# Minibinder interface with a Bacteroidota sensor of ECF-type sigma factor

Target, the sensor of ECF-type sigma factor: MRKLILLVGMVMFATATFAQSDTDYLEYSRSVLKAEKKAMVSEALMLNDSLGKIFWPLYNEFNEKLYAIESKNYEVILDYAANYEKMTDEKAEELWKAYHAAELERLKLMGTYFNKFKKALSAGTAVKYMQIENKIDVMIDASVALEIPLVEVKK

Starting minibinder: MSERKRILVKLVKLHLVYLLMLFILVAESQLGRVDGLDLGEEDKEERKRELRYALRVFREAKAKLEASNDLSEMAEIMKPVEKLLQ

Folding the sequences together gives this model.
Amino acid sequence: MRKLILLVGMVMFATATFAQSDTDYLEYSRSVLKAEKKAMVSEALMLNDSLGKIFWPLYNEFNEKLYAIESKNYEVILDYAANYEKMTDEKAEELWKAYHAAELERLKLMGTYFNKFKKALSAGTAVKYMQIENKIDVMIDASVALEIPLVEVKK
Amino acid sequence: MSERKRILVKLVKLHLVYLLMLFILVAESQLGRVDGLDLGEEDKEERKRELRYALRVFREAKAKLEASNDLSEMAEIMKPVEKLLQ
Repeated sequence: MRKLILLVGMVMFATATFAQSDTDYLEYSRSVLKAEKKAMVSEALMLNDSLGKIFWPLYNEFNEKLYAIESKNYEVILDYAANYEKMTDEKAEELWKAYHAAELERLKLMGTYFNKFKKALSAGTAVKYMQIENKIDVMIDASVALEIPLVEVKK
Repeated sequence: MSERKRILVKLVKLHLVYLLMLFILVAESQLGRVDGLDLGEEDKEERKRELRYALRVFREAKAKLEASNDLSEMAEIMKPVEKLLQ
């Protein structure tokens, strides 16, 4: 059991404090998924120790910034949900603009870090890593979108 | 249940389901590579048994999460997974 945990768990670490509010549950779930994403990236890239020493500090830096941007999007989603039954044109526009701005910020971040990974490692490794990120992002984004109802402005 | 709470619950479920999908993918990958490890045959078979057990725990938790709509219940469903990874 411990040996299995060490092999699978080499890509898994500290859980968040148990939630005391609904947003604590969300933060916990995001945190543990972020930790296991690192495990998945490790399995897919199969970097040797030398390249890993270069890759992982950049990965951690990038993913801390990415997590912060994603937090803005979750706040937008929850604010949308909180206002859904009494949605106005003004609030709907505000929320869309906030979402749009966060998405632009995310794309800019990805471009910046693609260049950092390329320079530190290679274009091929940088592309492969960005493909892994995209596969995960698209799956999550599609699932999230399915849960969000289309806006209905109330009269 | 408020729309904010309903969506928050679904977001938590989504993240935990994807977490378990990643655990399953990693465990399946490791299972497929056991025969290539520098281990004796008994140790390879023990490793395979451990990985198959982990896969059962992960898949059961995933199925239970998909059927749940309660945050406290989701936390309880994850306890066997957390215990396995300690």

All structures and binding effects described here are computed predictions that would need confirming at the bench.

## The middle of binder helix 1

The first candidate combined the binder mutations Val12→Leu and His15→Phe, which per the model probably impaired recognition of the target. Val12 had rested against target Tyr25 and Leu26, while His15 had hydrogen-bonded to target Ser29 and Tyr74. Phenylalanine cannot make those bonds, and leucine needs more room than valine. The variant could not be placed reliably on the target, however, so both explanations remained conjecture. The starting design was kept.

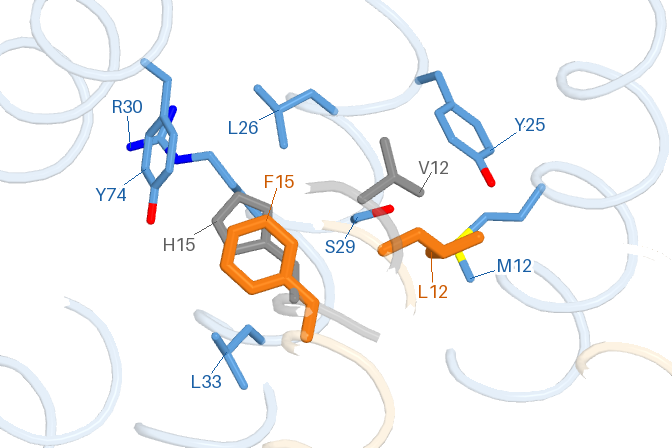
Binder His15→Phe and Val12→Leu near target Tyr25, Leu26, Ser29 and Tyr74, with old side chains in gray, new ones in orange and target residues in blue. In every panel, a dashed line is a polar contact in that particular model; the text goes by what most predictions agree on, which may be fewer bonds.

## The end of binder helix 3

The predicted effect of Lys79→Thr on binding was neutral. Neither side chain made a lasting contact with the target, which probably explains the indifference. The mutation was not retained.

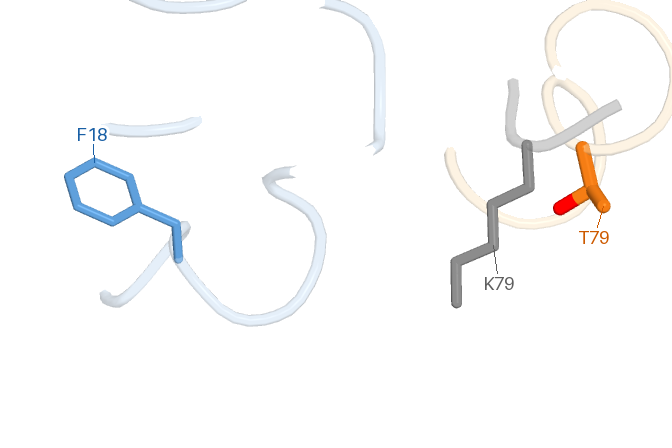
Binder Lys79→Thr, shown with target Phe18.

The Glu82→Tyr candidate was predicted to associate about as readily as the best design so far. Glutamate's hydrogen bond to target Tyr28 gave way to ring packing against target Met12 and Phe13, and binder Leu85 reached target Ile5. This looked like an even trade of polar for nonpolar contact, and Glu82 stayed.

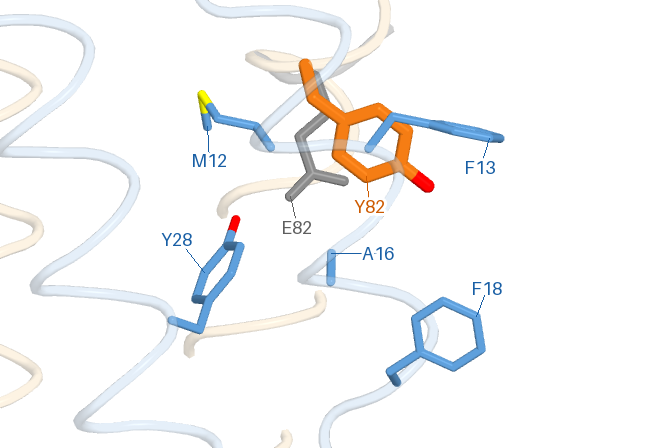
Binder Glu82→Tyr with target Met12, Phe13 and Tyr28.

## Along binder helix 1

Relative to the best design so far, Glu3→Leu seemed in the model to favor complex formation. Glutamate had touched only target Ala81, whereas leucine also reached target Tyr84 and Pro149, a largely nonpolar patch that plausibly suits a hydrocarbon better than a charge. Contacts shifted elsewhere too: binder Gln30 gained a hydrogen bond to the backbone of target Leu4, and binder His15 lost its bond to target Ser29. Leu3 was carried forward.

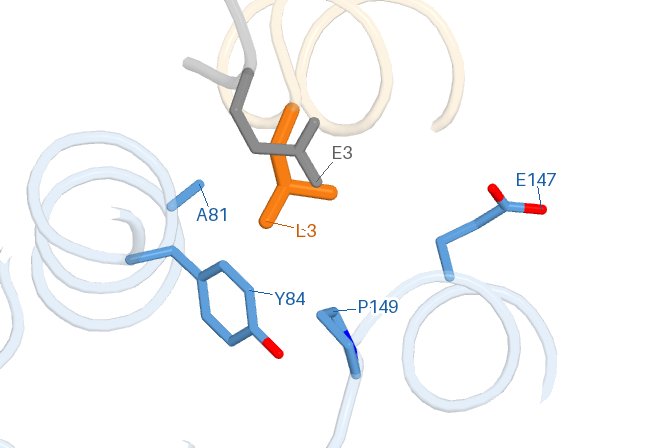
Binder Glu3→Leu with target Ala81, Tyr84 and Pro149.

Leu3→Val, per the model, probably weakened recognition of the target. Valine still met target Ala81 and Tyr84 but no longer touched Pro149. Being nonpolar was apparently not enough, and the extra reach of leucine seemed to matter. Leu3 remained.

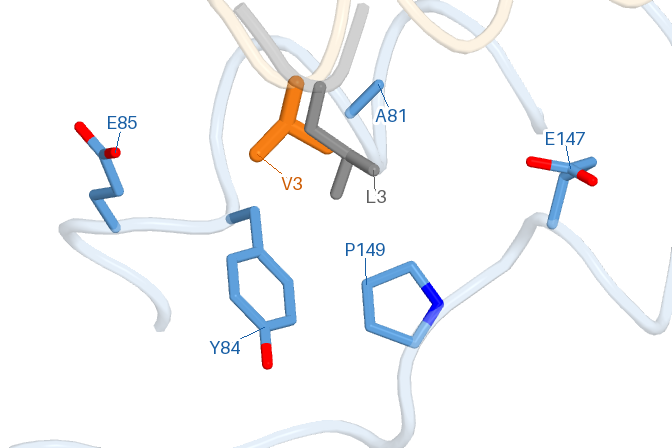
Binder Leu3→Val beside target Ala81, Tyr84 and Pro149.

The computed effect of Tyr18→Arg with Leu84→Phe on binding was negative. Tyr18 had lain against target Leu33, Met139 and Ile140, and arginine kept only Leu33. Position 84 lost a faint contact with target Leu4, and binder Ser29 and Gln30 lost hydrogen bonds to the target. A charge in a hydrophobic patch was the likelier cause, although the mutations were not tested separately. Both were dropped.

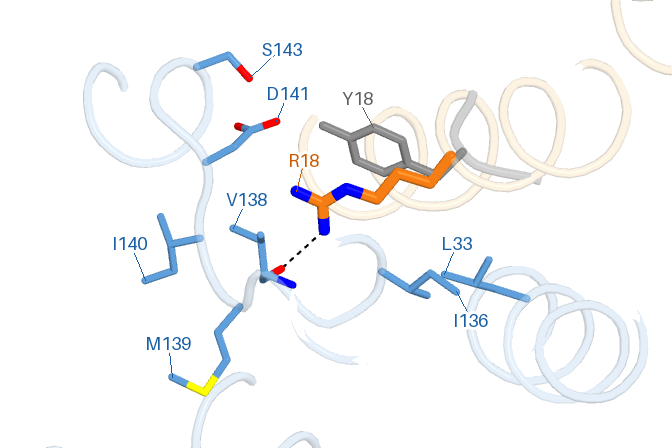
Binder Tyr18→Arg with target Leu33, Met139 and Ile140.

The candidate carrying Arg4→Glu and Leu16→Phe was expected to associate about as readily as the best design so far. Glu4 kept target Ala81 and Ala82 but lost Leu78. Phe16 still met target Ser29, and exchanged target Phe13 for Tyr25 and Tyr28. The new aromatic packing may have offset a loss at position 4, or neither change may have mattered much. Neither was kept.

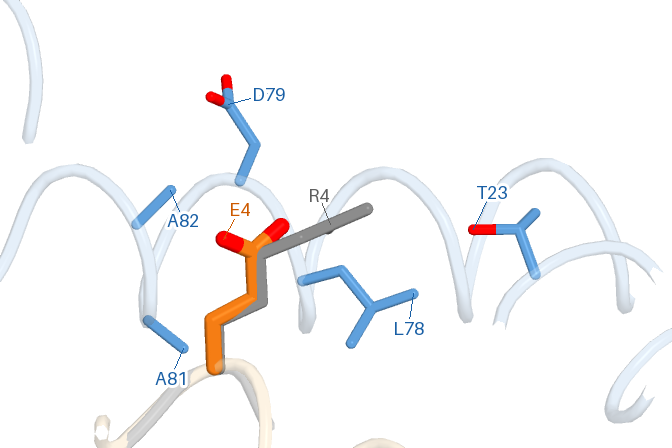
Binder Arg4→Glu with target Leu78, Ala81 and Ala82.

## The target-facing sides of binder helices 1 and 3

Phe23→Ile together with Ser72→Lys was predicted to favor complex formation relative to the best design so far. Phe23 had contacted target Ile5, Met10 and Glu36, and isoleucine kept only Glu36. Position 72 merely grazed target Tyr25 before and after, while binder Leu51 and Phe58 lost contact with the target's N-terminal segment. These losses did not explain the improvement. Both mutations were carried forward.

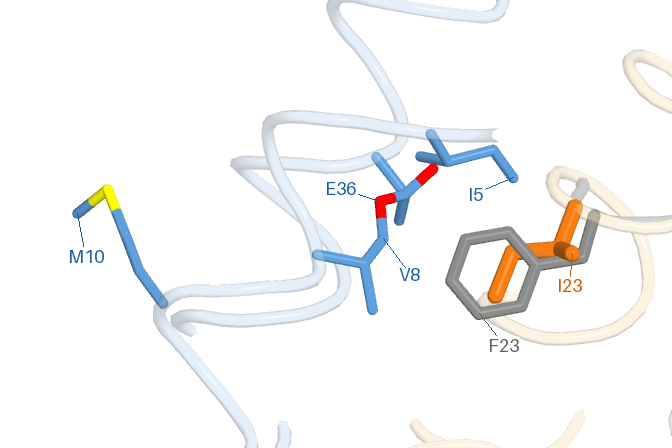
Binder Phe23→Ile with target Ile5, Met10 and Glu36.

According to the model, Arg4→Val probably impaired recognition of the target. Valine touched target Ala81 and Ala82 but fell short of Leu78, which the long arginine had reached. Glutamate had lost the same contact without an overall penalty, though in the company of Leu16→Phe, so reach was only a tentative explanation. Valine's poorer fit to helical geometry may also have contributed. Arg4 stayed.

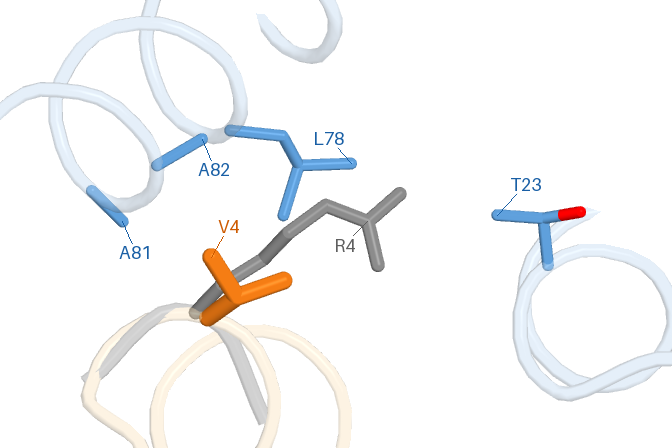
Binder Arg4→Val beside target Leu78, Ala81 and Ala82.

For Leu71→Trp, the modelled effect on binding was negative. The large ring met the same target residues as leucine, Asp22 and Tyr25. Some packing appeared along binder helix 1, but binder Glu82 lost its hydrogen bond to target Tyr28. The added bulk may have nudged helix 3 out of position, and Leu71 was retained.

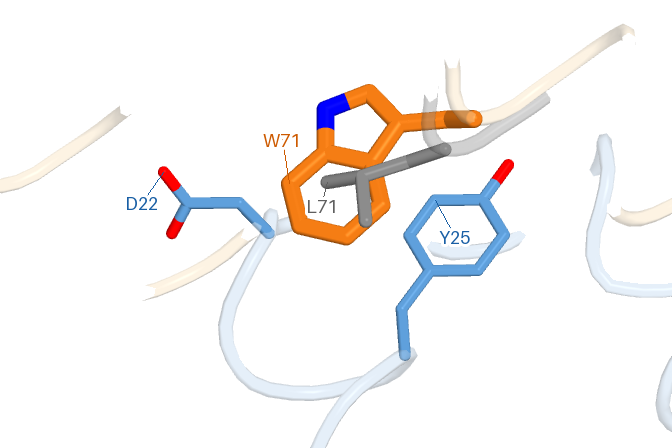
Binder Leu71→Trp with target Asp22 and Tyr25.

The Tyr18→Ile candidate was predicted to associate far more readily than the best design so far. Isoleucine preserved the contacts with target Leu33, Met139 and Ile140 and added Ile136, while binder Met21 settled against target Met139. A compact, wholly nonpolar side chain probably fitted this greasy patch better than either tyrosine's hydroxyl-bearing ring or the charged arginine tried earlier. Ile18 was carried forward.

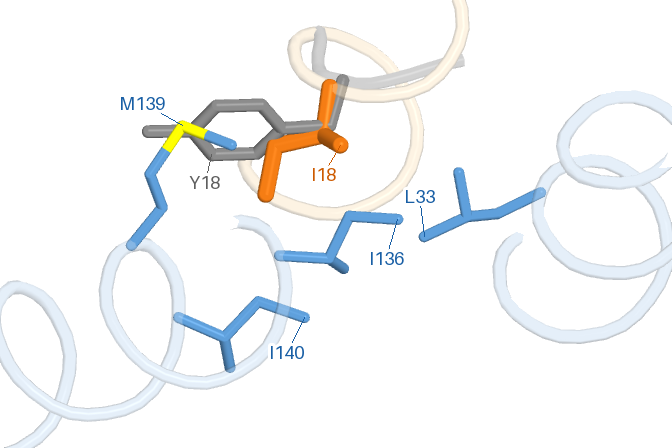
Binder Tyr18→Ile with target Leu33, Ile136, Met139 and Ile140.

Compared with the best design so far, Ala75→Leu seemed to leave predicted complex formation unaffected. Alanine had only brushed target Tyr25, whereas leucine lay against both Tyr25 and Tyr28. More contact did not by itself make a better design, and Ala75 stayed.

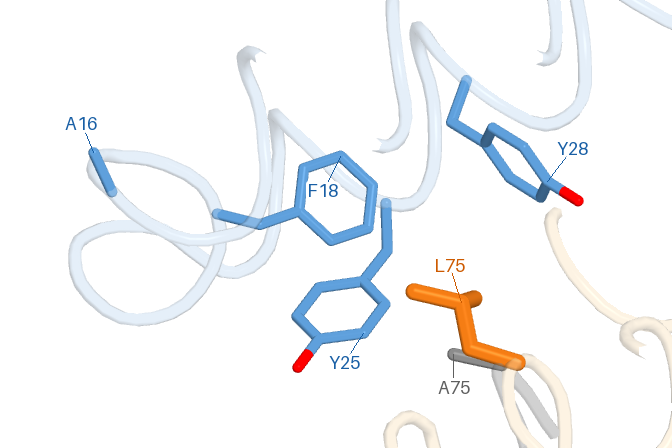
Binder Ala75→Leu with target Tyr25 and Tyr28.

Per the model, Leu8→Met with Leu14→Met probably left recognition of the target intact. Position 8 kept target Asp22 and Leu78 while trading Thr23 for Leu26, and position 14 stayed on target Ser143. Leucine and methionine are similar in size and both nonpolar, which was consistent with the result. Neither mutation was adopted.

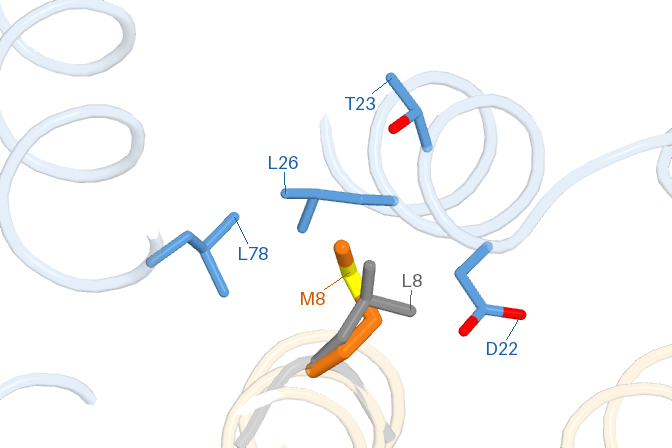
Binder Leu8→Met with target Asp22, Thr23, Leu26 and Leu78.

The predicted effect of Leu14→Thr with Glu82→Phe on binding was positive. Thr14 kept target Ser143 and added Ile140, a mixed surface that may suit a residue with both a hydroxyl and a methyl group. Position 82 gave up target Phe13 and the hydrogen bond to Tyr28, and instead met the nonpolar target residues Met12 and Val32. Tyrosine there had been neutral, but as a different residue in an earlier design it could not settle which mutation helped. Both were carried forward.

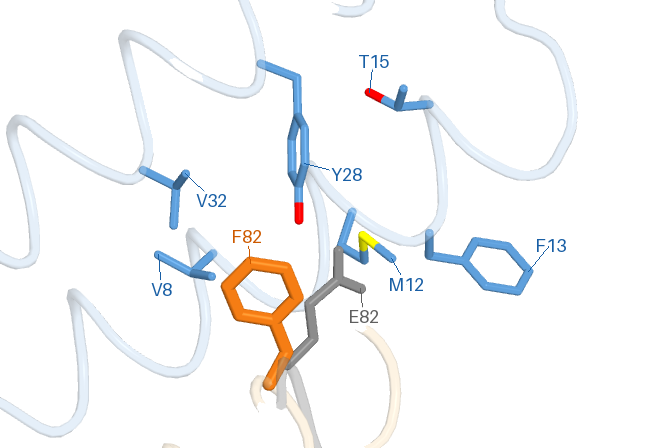
Binder Glu82→Phe with target Met12, Phe13, Tyr28 and Val32.

## The central face of binder helix 1

The candidate with Leu11→Gly and Gln86→Arg was expected to associate less readily than the best design so far. Leu11 had bridged target Leu26, Tyr74 and Val144, which glycine scarcely reached, and binder His15 lost its hydrogen bond to target Tyr74. Arg86 gained only a glancing contact with target Met10, where glutamine had had no stable partner. Glycine's missing side chain and its tendency to loosen helices offered the likelier explanation, though it was not tested alone. Both mutations were dropped.

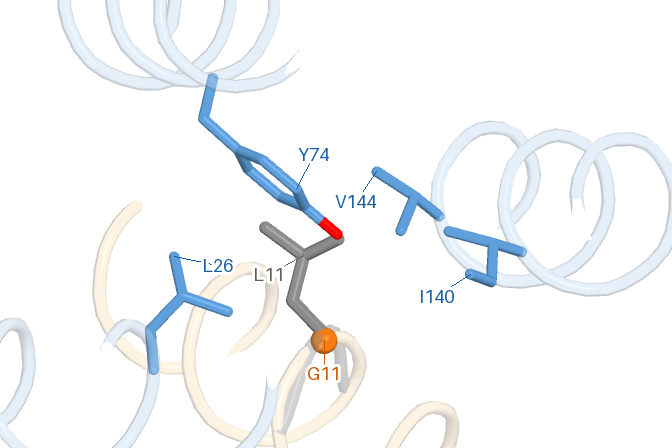
Binder Leu11→Gly with target Leu26, Tyr74 and Val144.

Relative to the best design so far, Leu19→Ala appeared in the model to favor complex formation. Alanine kept leucine's contacts with target Val32, Leu33 and Glu36. Binder Val12 now reached target Ser29, and binder Leu16 reached target Tyr28 and Val32, although binder Leu25 left target Met40. The smaller side chain may have let helix 1 sit closer to the target. Ala19 was kept.

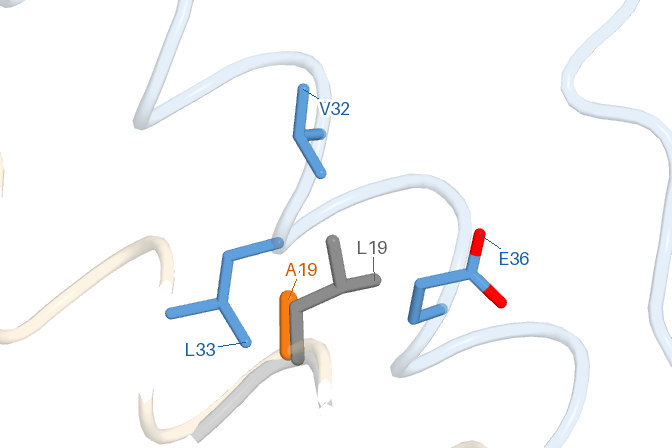
Binder Leu19→Ala with target Val32, Leu33 and Glu36.

## The whole interface

The best design overall carried Glu3→Leu, Leu14→Thr, Tyr18→Ile, Leu19→Ala, Phe23→Ile, Ser72→Lys and Glu82→Phe. It ranked far above the start in the predictions, and its interface was modelled with confidence.

Final minibinder: MSLRKRILVKLVKTHLVIALMLIILVAESQLGRVDGLDLGEEDKEERKRELRYALRVFREAKAKLEASNDLKEMAEIMKPVFKLLQ

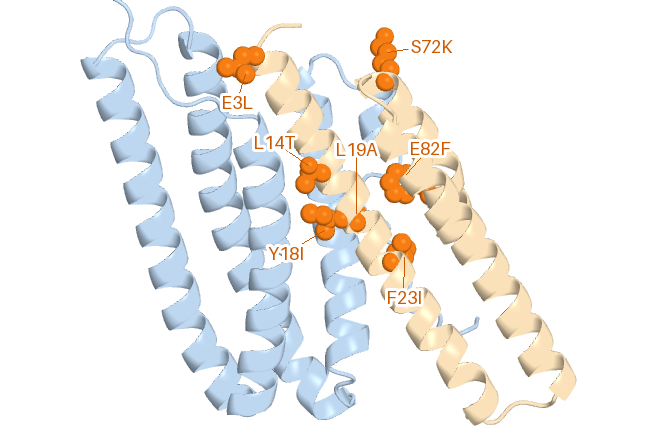
The final complex, with the target in pale blue, the binder in pale orange and side chains that differ from the start as orange spheres.

The predictions favored an interface carried by binder helix 1, with nonpolar side chains sized to each site. Single mutations supported a compact isoleucine at 18 against target Leu33, Met139 and Ile140, a leucine at 3 long enough to reach target Pro149, and a small alanine at 19. Paired mutations gave less direct support for keeping Leu11, Val12 and the hydrogen-bonding His15, and for adopting Thr14 with Phe82 and Ile23 with Lys72. Toward the ends of the helix, binder Lys5 and Arg33 formed modelled salt bridges with target Asp22 and Glu43, respectively, though neither was varied.

The predictions disfavored shortening binder position 3 or 4 to valine and enlarging 71 to tryptophan. On the evidence of pairs, they also argued against arginine at 18, glycine at 11, and leucine at 12 with phenylalanine at 15. Extra packing at 75 brought no predicted benefit, so fit appeared to count for more than bulk.